# A nanobody against a DinB-like protein

How does a small binder hold a surface that is partly greasy and partly charged? Our target, a DinB-like domain-containing protein from Sphingobacteriaceae, offers helices bearing aromatic and aliphatic side chains, flanked by loops rich in aspartate and glutamate. A binder must cover the first without stranding the charges of the second.

Here is the target: MKTVGDVIHTEIETVVNGYPWYGSSVREILSQVDVRVVSERVGNAHSIKEILLHMTAWTEEVTARLRGNVASDPERGDWPDPSGYSWPDLTGLFQEAHSELKQAIAELREDQWDTFVSYEEDENPLITFRQTLTGLGQHHTYHLGQIAILNKQLSKTERL

And here is the starting nanobody: QVQLVESGGGLVQAGGSLRLSCVVSGSVDSILKYGWYRQAPGKQRELVAAILSPFGPAYVDSVKGRFTISKDNAKKTVYLQMNSLKPEDTADYFCNLFWSGKEKGSVWGQGTQVTVSS

Co-folded model of the target and the binder:
């Protein structure tokens, strides 16, 4: 009998490190990124580095919410500046954030998955921990598509 | 300072539609919640719909499938599309923003009245 916690862990782990039915995981796409282009921007779009650090920041913030903190911007910021990090530093930070998230998932009791995230102390309920984890998986997949397209476009330009 | 101005309320028959607008003036670092609330006479103000950064819209059960919250960043406007309106949707509707970047804060609009006749 699978618990809600087991289902949530399996779903987010599949998105990040597994073999999702729709395509490549986060880990697989990040391993394919051409490090020569990670700081490049197309127009006003965020670079691959900026997108990955944004994903990391929100993984860390979701972890804090599961642990009972009132919702806020991520401690790193919404779109933190990746200057000064190498690509391996950034992929490492993401995997560390994901590892901490998995630990927070494992710490929750089954009756806590319907707990509402607090957006202001004493605020009316709006979204549960369970719904938040579903959203984080979607958020990862959304941004992974952006990374994959940027990598394809920018790597083609760099070779030619 | 951030200010909110709602519009689009009015009188409508049951089954009808209205679109509320909330124009945001000023700026803040990052907004965690764009919310629409309502308050019927003699009742507490209740959340109806919100956009929850970075995720997406959330709704209370009584309006799911009928109401849609959206935003237009270029126009700095938050919308509430209300379809299949019922007399119990009659209330003052308020826009609210909440942020927690450099400094925590929230702001409310003055409200716009929606009256749904049977």
């Amino acid at each position: 009998m699978k618990t809600v916690g087991d289902v949530i862990h399996t779903e987010i782990e599949t998105v990040v490190n597994g073999y999702p039915w729709y395509g490549s995981s986060v880990r697989e796409i990040l391993s394919q990124v051409d490090v020569r282009v990670v700081s490049e921007r197309v127009g006003n779009a965020h670079s691959i580095k900026e997108i990955l650090l944004h994903m990391t920041a929100w993984t860390e913030e979701v972890t804090a919410r599961l642990r009972g903190n009132v919702a806020s911007d991520p401690e790193r910021g919404d779109w933190p500046d990746p200057s000064g990090y190498s690509w391996p530093d950034l992929t490492g930070l993401f995997q560390e954030a994901h590892s901490e998230l998995k630990q927070a998932i494992a710490e929750l009791r089954e009756d806590q998955w319907d707990t509402f995230v607090s957006y202001e102390e004493d605020e009316n309920p709006l979204i549960t921990f369970r719904q938040t984890l579903t959203g984080l998986g979607q958020h990862h997949t959304y941004h992974l598509g952006q990374i994959a397209i940027l990598n394809k476009q920018l790597s083609k330009t760099e070779r030619l | 300072q951030v200010q909110l101005v709602e519009s689009g309320g009015g009188l409508v028959q049951a089954g009808g539609s209205l679109r509320l607008s909330c124009v945001v003036s000023g700026s803040v670092d990052s907004i965690l919640k764009y919310g629409w609330y309502r308050q019927a006479p003699g009742k507490q103000r209740e959340l109806v719909a919100a956009i929850l950064s970075p995720f997406g819209p959330a709704y209370v059960d009584s309006v799911k499938g009928r109401f849609t919250i959206s935003k237009d960043n270029a126009k700095k406007t938050v919308y509430l599309q209300m379809n299949s309106l019922k007399p119990e949707d009659t209330a003052d509707y308020f826009c609210n923003l909440f942020w927690s970047g450099k400094e925590k804060g929230s702001v409310w609009g003055q409200g716009t009245q929606v009256t749904v006749s049977s």

We number each chain sequentially, without an antibody numbering scheme. Every structure and every effect on binding here is computed, and none is observed. Each candidate is built from the best design so far, the reference, and compared with it.

## The edge of CDR3 and CDR1

We begin with S100D/E103T in CDR3, which is predicted to bind worse. The binder's S100 rests against target S72, while E103 has no stable partner. The candidate cannot be placed reliably. An aspartate near target D73 might be repelled, but we cannot separate the two swaps.

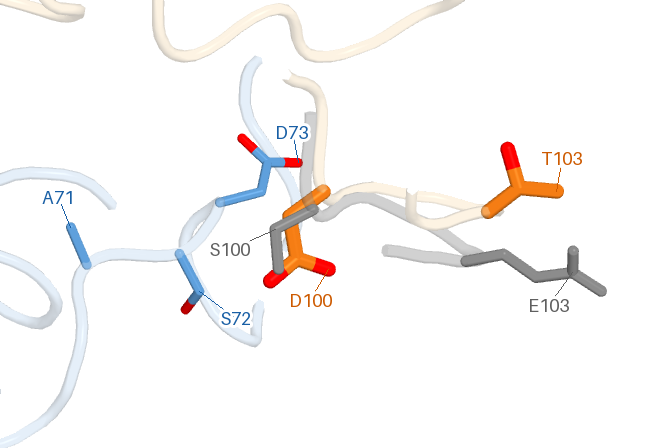
S100D/E103T near target A71, S72 and D73, with old side chains gray, new ones orange and target residues blue. Each close-up shows one of several predicted models, with close polar atoms joined by dashes; the description keeps to bonds found in a majority of the models.

With L32F in CDR1, predicted affinity is lower. The leucine leans on target S72. With phenylalanine the binding mode is uncertain, so the contacts offer no explanation, and we keep the starting design.

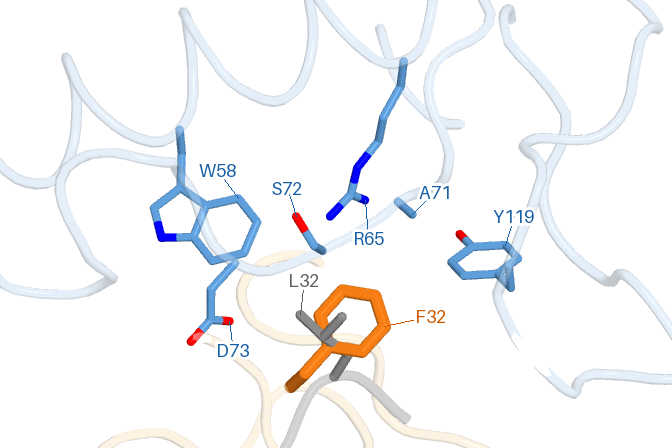
L32F with target W58, R65, S72, D73 and Y119.

## CDR2 and the F98 contact

F55I, in CDR2, is superior by the score. The phenylalanine lies against target V62, T132, G135 and L136; isoleucine keeps only T132 and G135. Elsewhere, binder S30 gains a hydrogen bond to target D78, and binder K33 and L52 reach target Y119 and V117 respectively, although binder Y37 loses its hydrogen bond to target E123. Perhaps the change lets the whole nanobody settle differently. This becomes the reference.

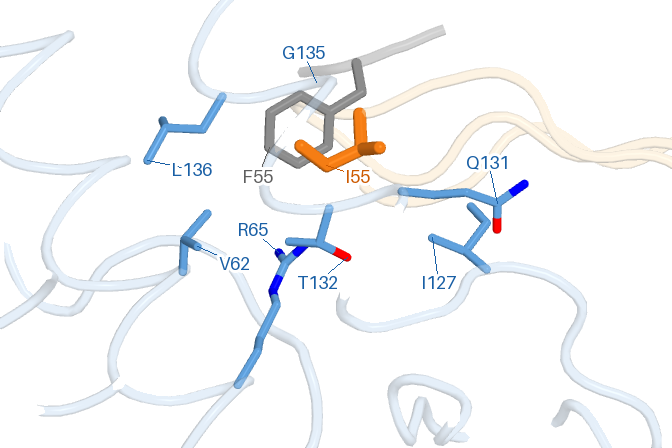
F55I with target V62, T132, G135 and L136.

Y59W is predicted to bind far worse. This CDR2 tyrosine only grazes target L126, and with tryptophan no dependable complex emerges. So faint a contact does not explain so large a loss.

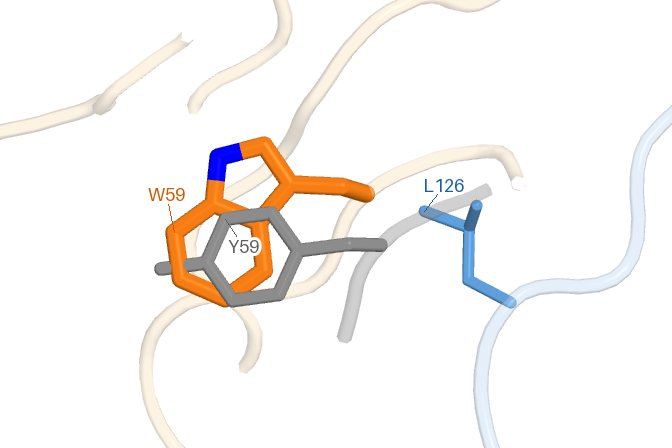
Y59W beside target L126.

For F98R in CDR3, predicted affinity is much lower. The ring of F98 lies against target E121, so arginine might seem a natural partner, yet the candidate has no convincing placement. A flat, nonpolar surface may matter more here than an opposite charge.

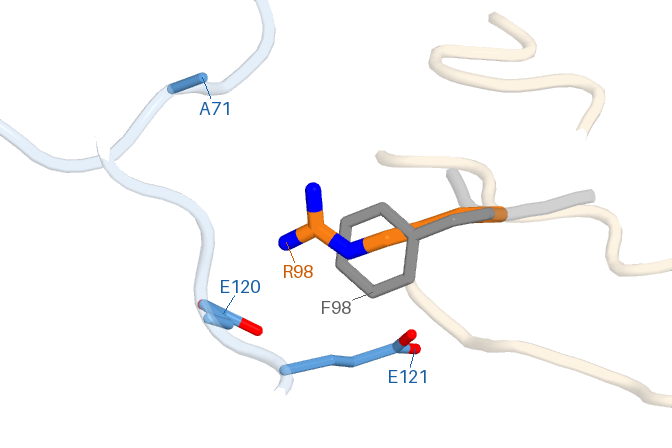
F98R with target A71, E120 and E121.

Back in CDR2, S53D is inferior by the score. Serine and aspartate both touch target W58 and hydrogen-bond through the backbone to target R65, and binder L32 now meets W58 too. The likely cost is a carboxylate pressed against an aromatic ring, shedding water without gaining a salt bridge.

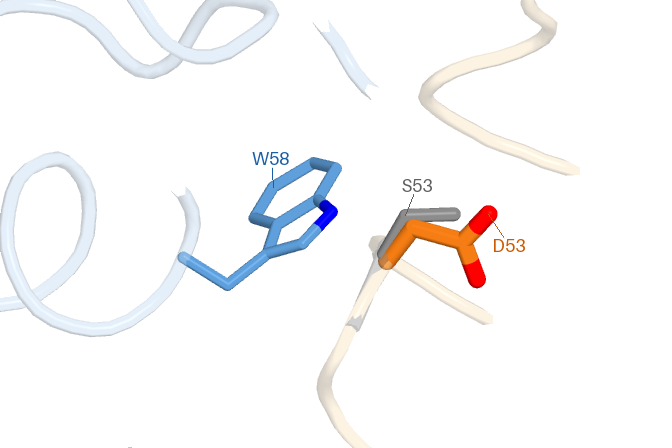
S53D beside target W58.

Next door, P54M is predicted to bind much worse. The proline sits against target W58 and H139, whereas methionine leaves the complex poorly defined. Proline restricts the backbone, and a long, flexible replacement may let the CDR2 tip lose its shape. The F55I design remains the reference.

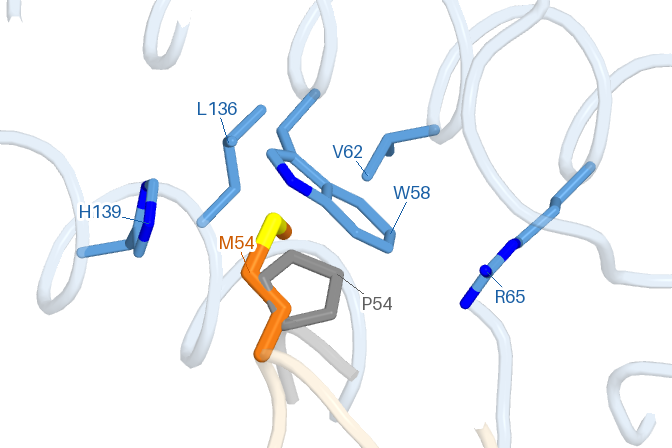
P54M with target W58, V62, L136 and H139.

## Around target W58 and D78

With L32W/S53F, predicted affinity is higher. Where leucine meets only target S72, tryptophan spans W58, A71, S72 and D73. F53 keeps the contact with target W58 and the backbone bond to R65, and extends to target H54 and H139. Both new rings thus flank the target's tryptophan, plausibly burying more nonpolar surface.

The neighbors adjust too. Binder K104 trades contact with target E120 for a salt bridge to D73, binder S100 nestles against D73 but loses a hydrogen bond to its backbone, and binder I55 leaves target G135. We carry both swaps forward, without yet crediting either alone.

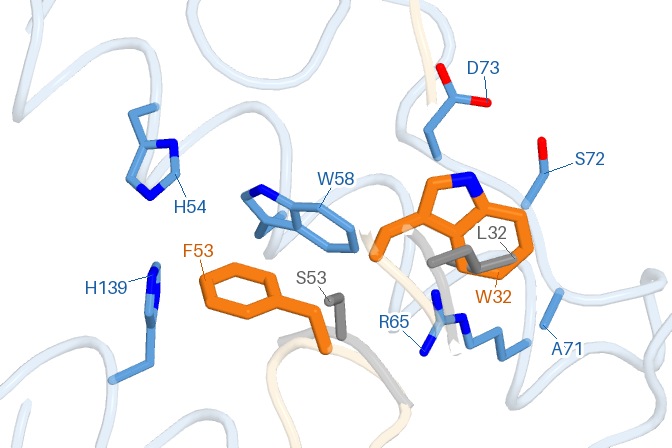
L32W/S53F with target H54, W58, S72, D73 and H139.

S30L, in CDR1, is far inferior by the score. Serine hydrogen-bonds to target D78; leucine still touches that aspartate but cannot supply the bond, and binder W32 loses target W58. A greasy group beside a carboxylate seems a poor trade, and may also displace the loop.

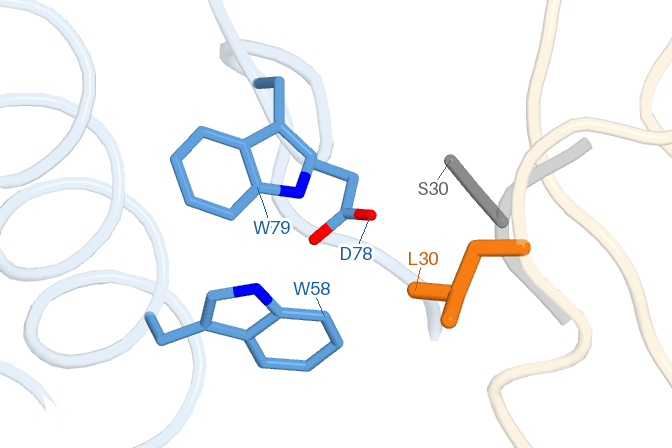
S30L with target W58, D78 and W79.

F53A is predicted to bind worse. Alanine retains target W58 and the backbone bond to R65, but cannot reach target H54 or H139. With W32 unchanged, this suggests that the phenylalanine ring makes its own contribution.

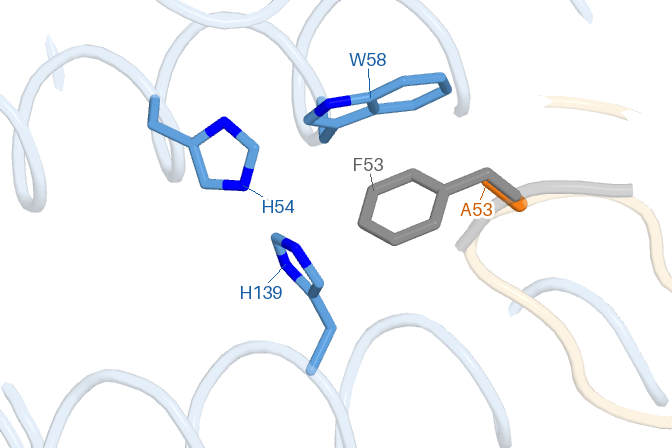
F53A with target H54, W58 and H139.

S30P has lower predicted affinity. Proline only brushes target D78, and a new backbone hydrogen bond from binder G101 to target D73 evidently does not compensate. Like leucine, proline lacks the hydroxyl, which points to the serine's hydrogen bond as the useful feature.

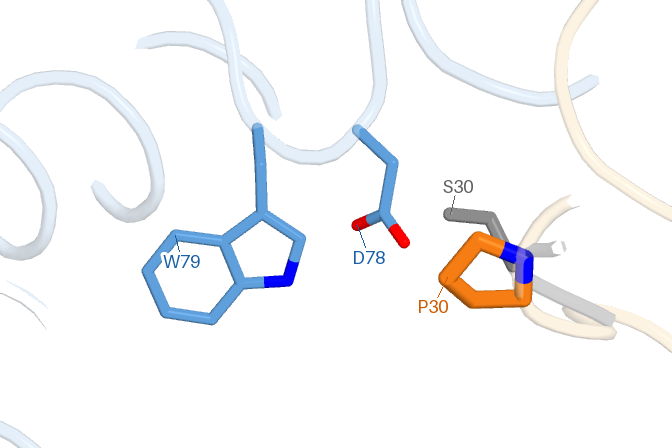
S30P beside target D78 and W79.

F53I is inferior by the score. Isoleucine keeps the same partners as alanine, target W58 and R65, and likewise misses both histidines. Hydrophobicity alone appears insufficient without the reach of a flat ring. The reference still carries W32, F53 and I55.

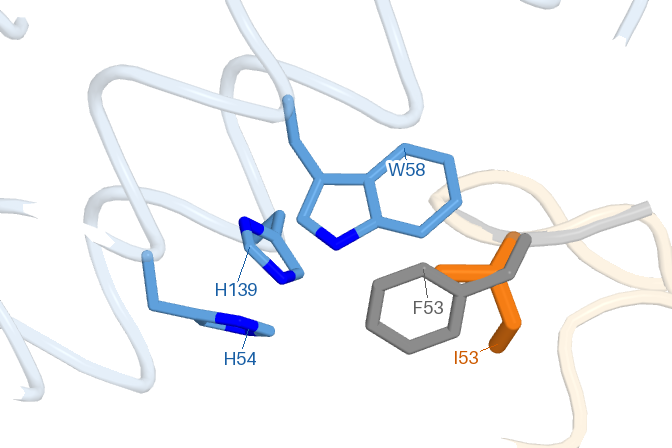
F53I with target H54, W58 and H139.

## The CDR2 tip and the loop around target D73

I55Y is predicted to bind better. In the reference, I55 now touches target I127, Q131 and T132; tyrosine keeps I127 and Q131 and exchanges T132 for G135. Binder P54 also reaches G135, while binder L52 loses target R65, A71 and I127.

Why would a ring help where removing one helped before? The neighbors have changed, and the position has shifted toward Q131, where a polar-tipped ring may fit comfortably. That is an inference, since no hydrogen bond from the tyrosine is seen. This candidate becomes the reference.

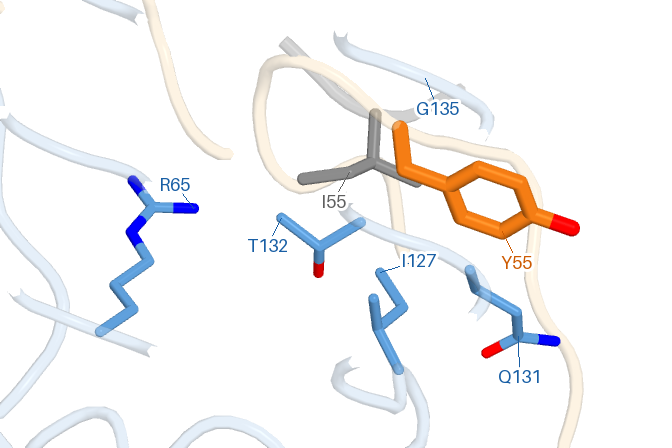
I55Y with target I127, Q131, T132 and G135.

For Y55F/S100Y, predicted affinity is far lower. The swaps remove the hydroxyl from the ring lying against target I127, Q131 and G135, and replace the small serine that hydrogen-bonds to target D73. No trustworthy arrangement results. Crowding at D73 is plausible, but either swap could be responsible.

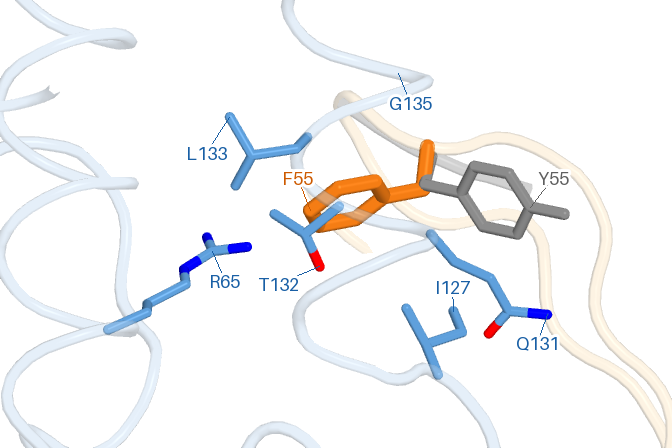
Y55F, with the variant laid onto the earlier design's pose, near target I127, Q131, T132 and G135.

G101A, in CDR3, is predicted to bind far worse. Glycine hardly meets target D73, while alanine presses against it and adds a backbone hydrogen bond; binder L52 also regains target I127. However, binder S100 loses its hydrogen bond to D73, K104 loses its salt bridge there, and framework W108 leaves target E121. Glycine probably permits the loop shape that supports these contacts.

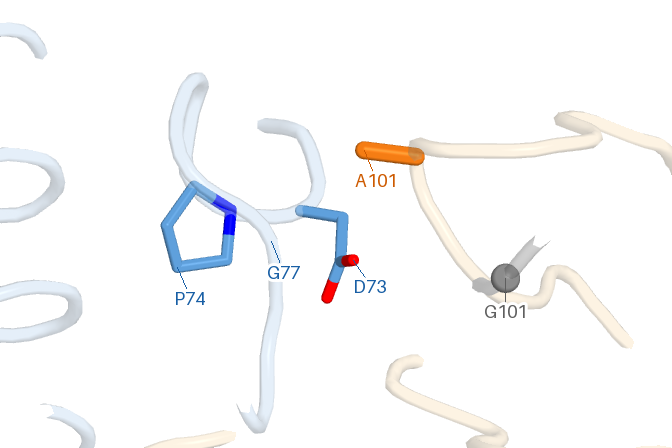
G101A, with the old binder laid onto the new pose, near target D73, P74 and G77.

## The whole interface

The best design carries L32W/S53F/F55Y relative to the start. Its predicted affinity is far higher, and its interface is modelled with confidence.

Here is its sequence: QVQLVESGGGLVQAGGSLRLSCVVSGSVDSIWKYGWYRQAPGKQRELVAAILFPYGPAYVDSVKGRFTISKDNAKKTVYLQMNSLKPEDTADYFCNLFWSGKEKGSVWGQGTQVTVSS

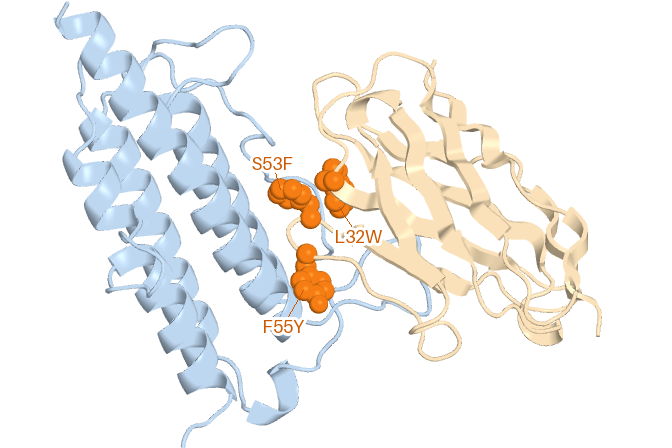
The final complex, with the target pale blue, the binder pale orange and side chains that differ from the start as orange spheres.

So what does this target want? On the helices, the predictions favor rings: binder W32 and F53 around target W58, with F53 reaching H139, then a rigid P54, and Y55 against target I127, Q131 and G135. W32 is supported only in combination with F53.

At the acidic loops, they favor small hydrogen-bond donors, with binder S30 facing target D78 and S100 facing D73, joined there by K104. They also favor keeping G101 flexible and F98 aromatic against target E120 and E121. Binder K33 and Y37 engage target D122, and L47, L52 and A58 cover the patch of target V117, Y119, L126 and I127, though no swap tests these positions.

The predictions argue against removing the hydroxyl at binder position 30, placing an acidic or aliphatic side chain at 53, and introducing methionine at 54, tryptophan at 59 or arginine at 98. Even an added methyl at 101 appears to cost more in neighboring contacts than it gains.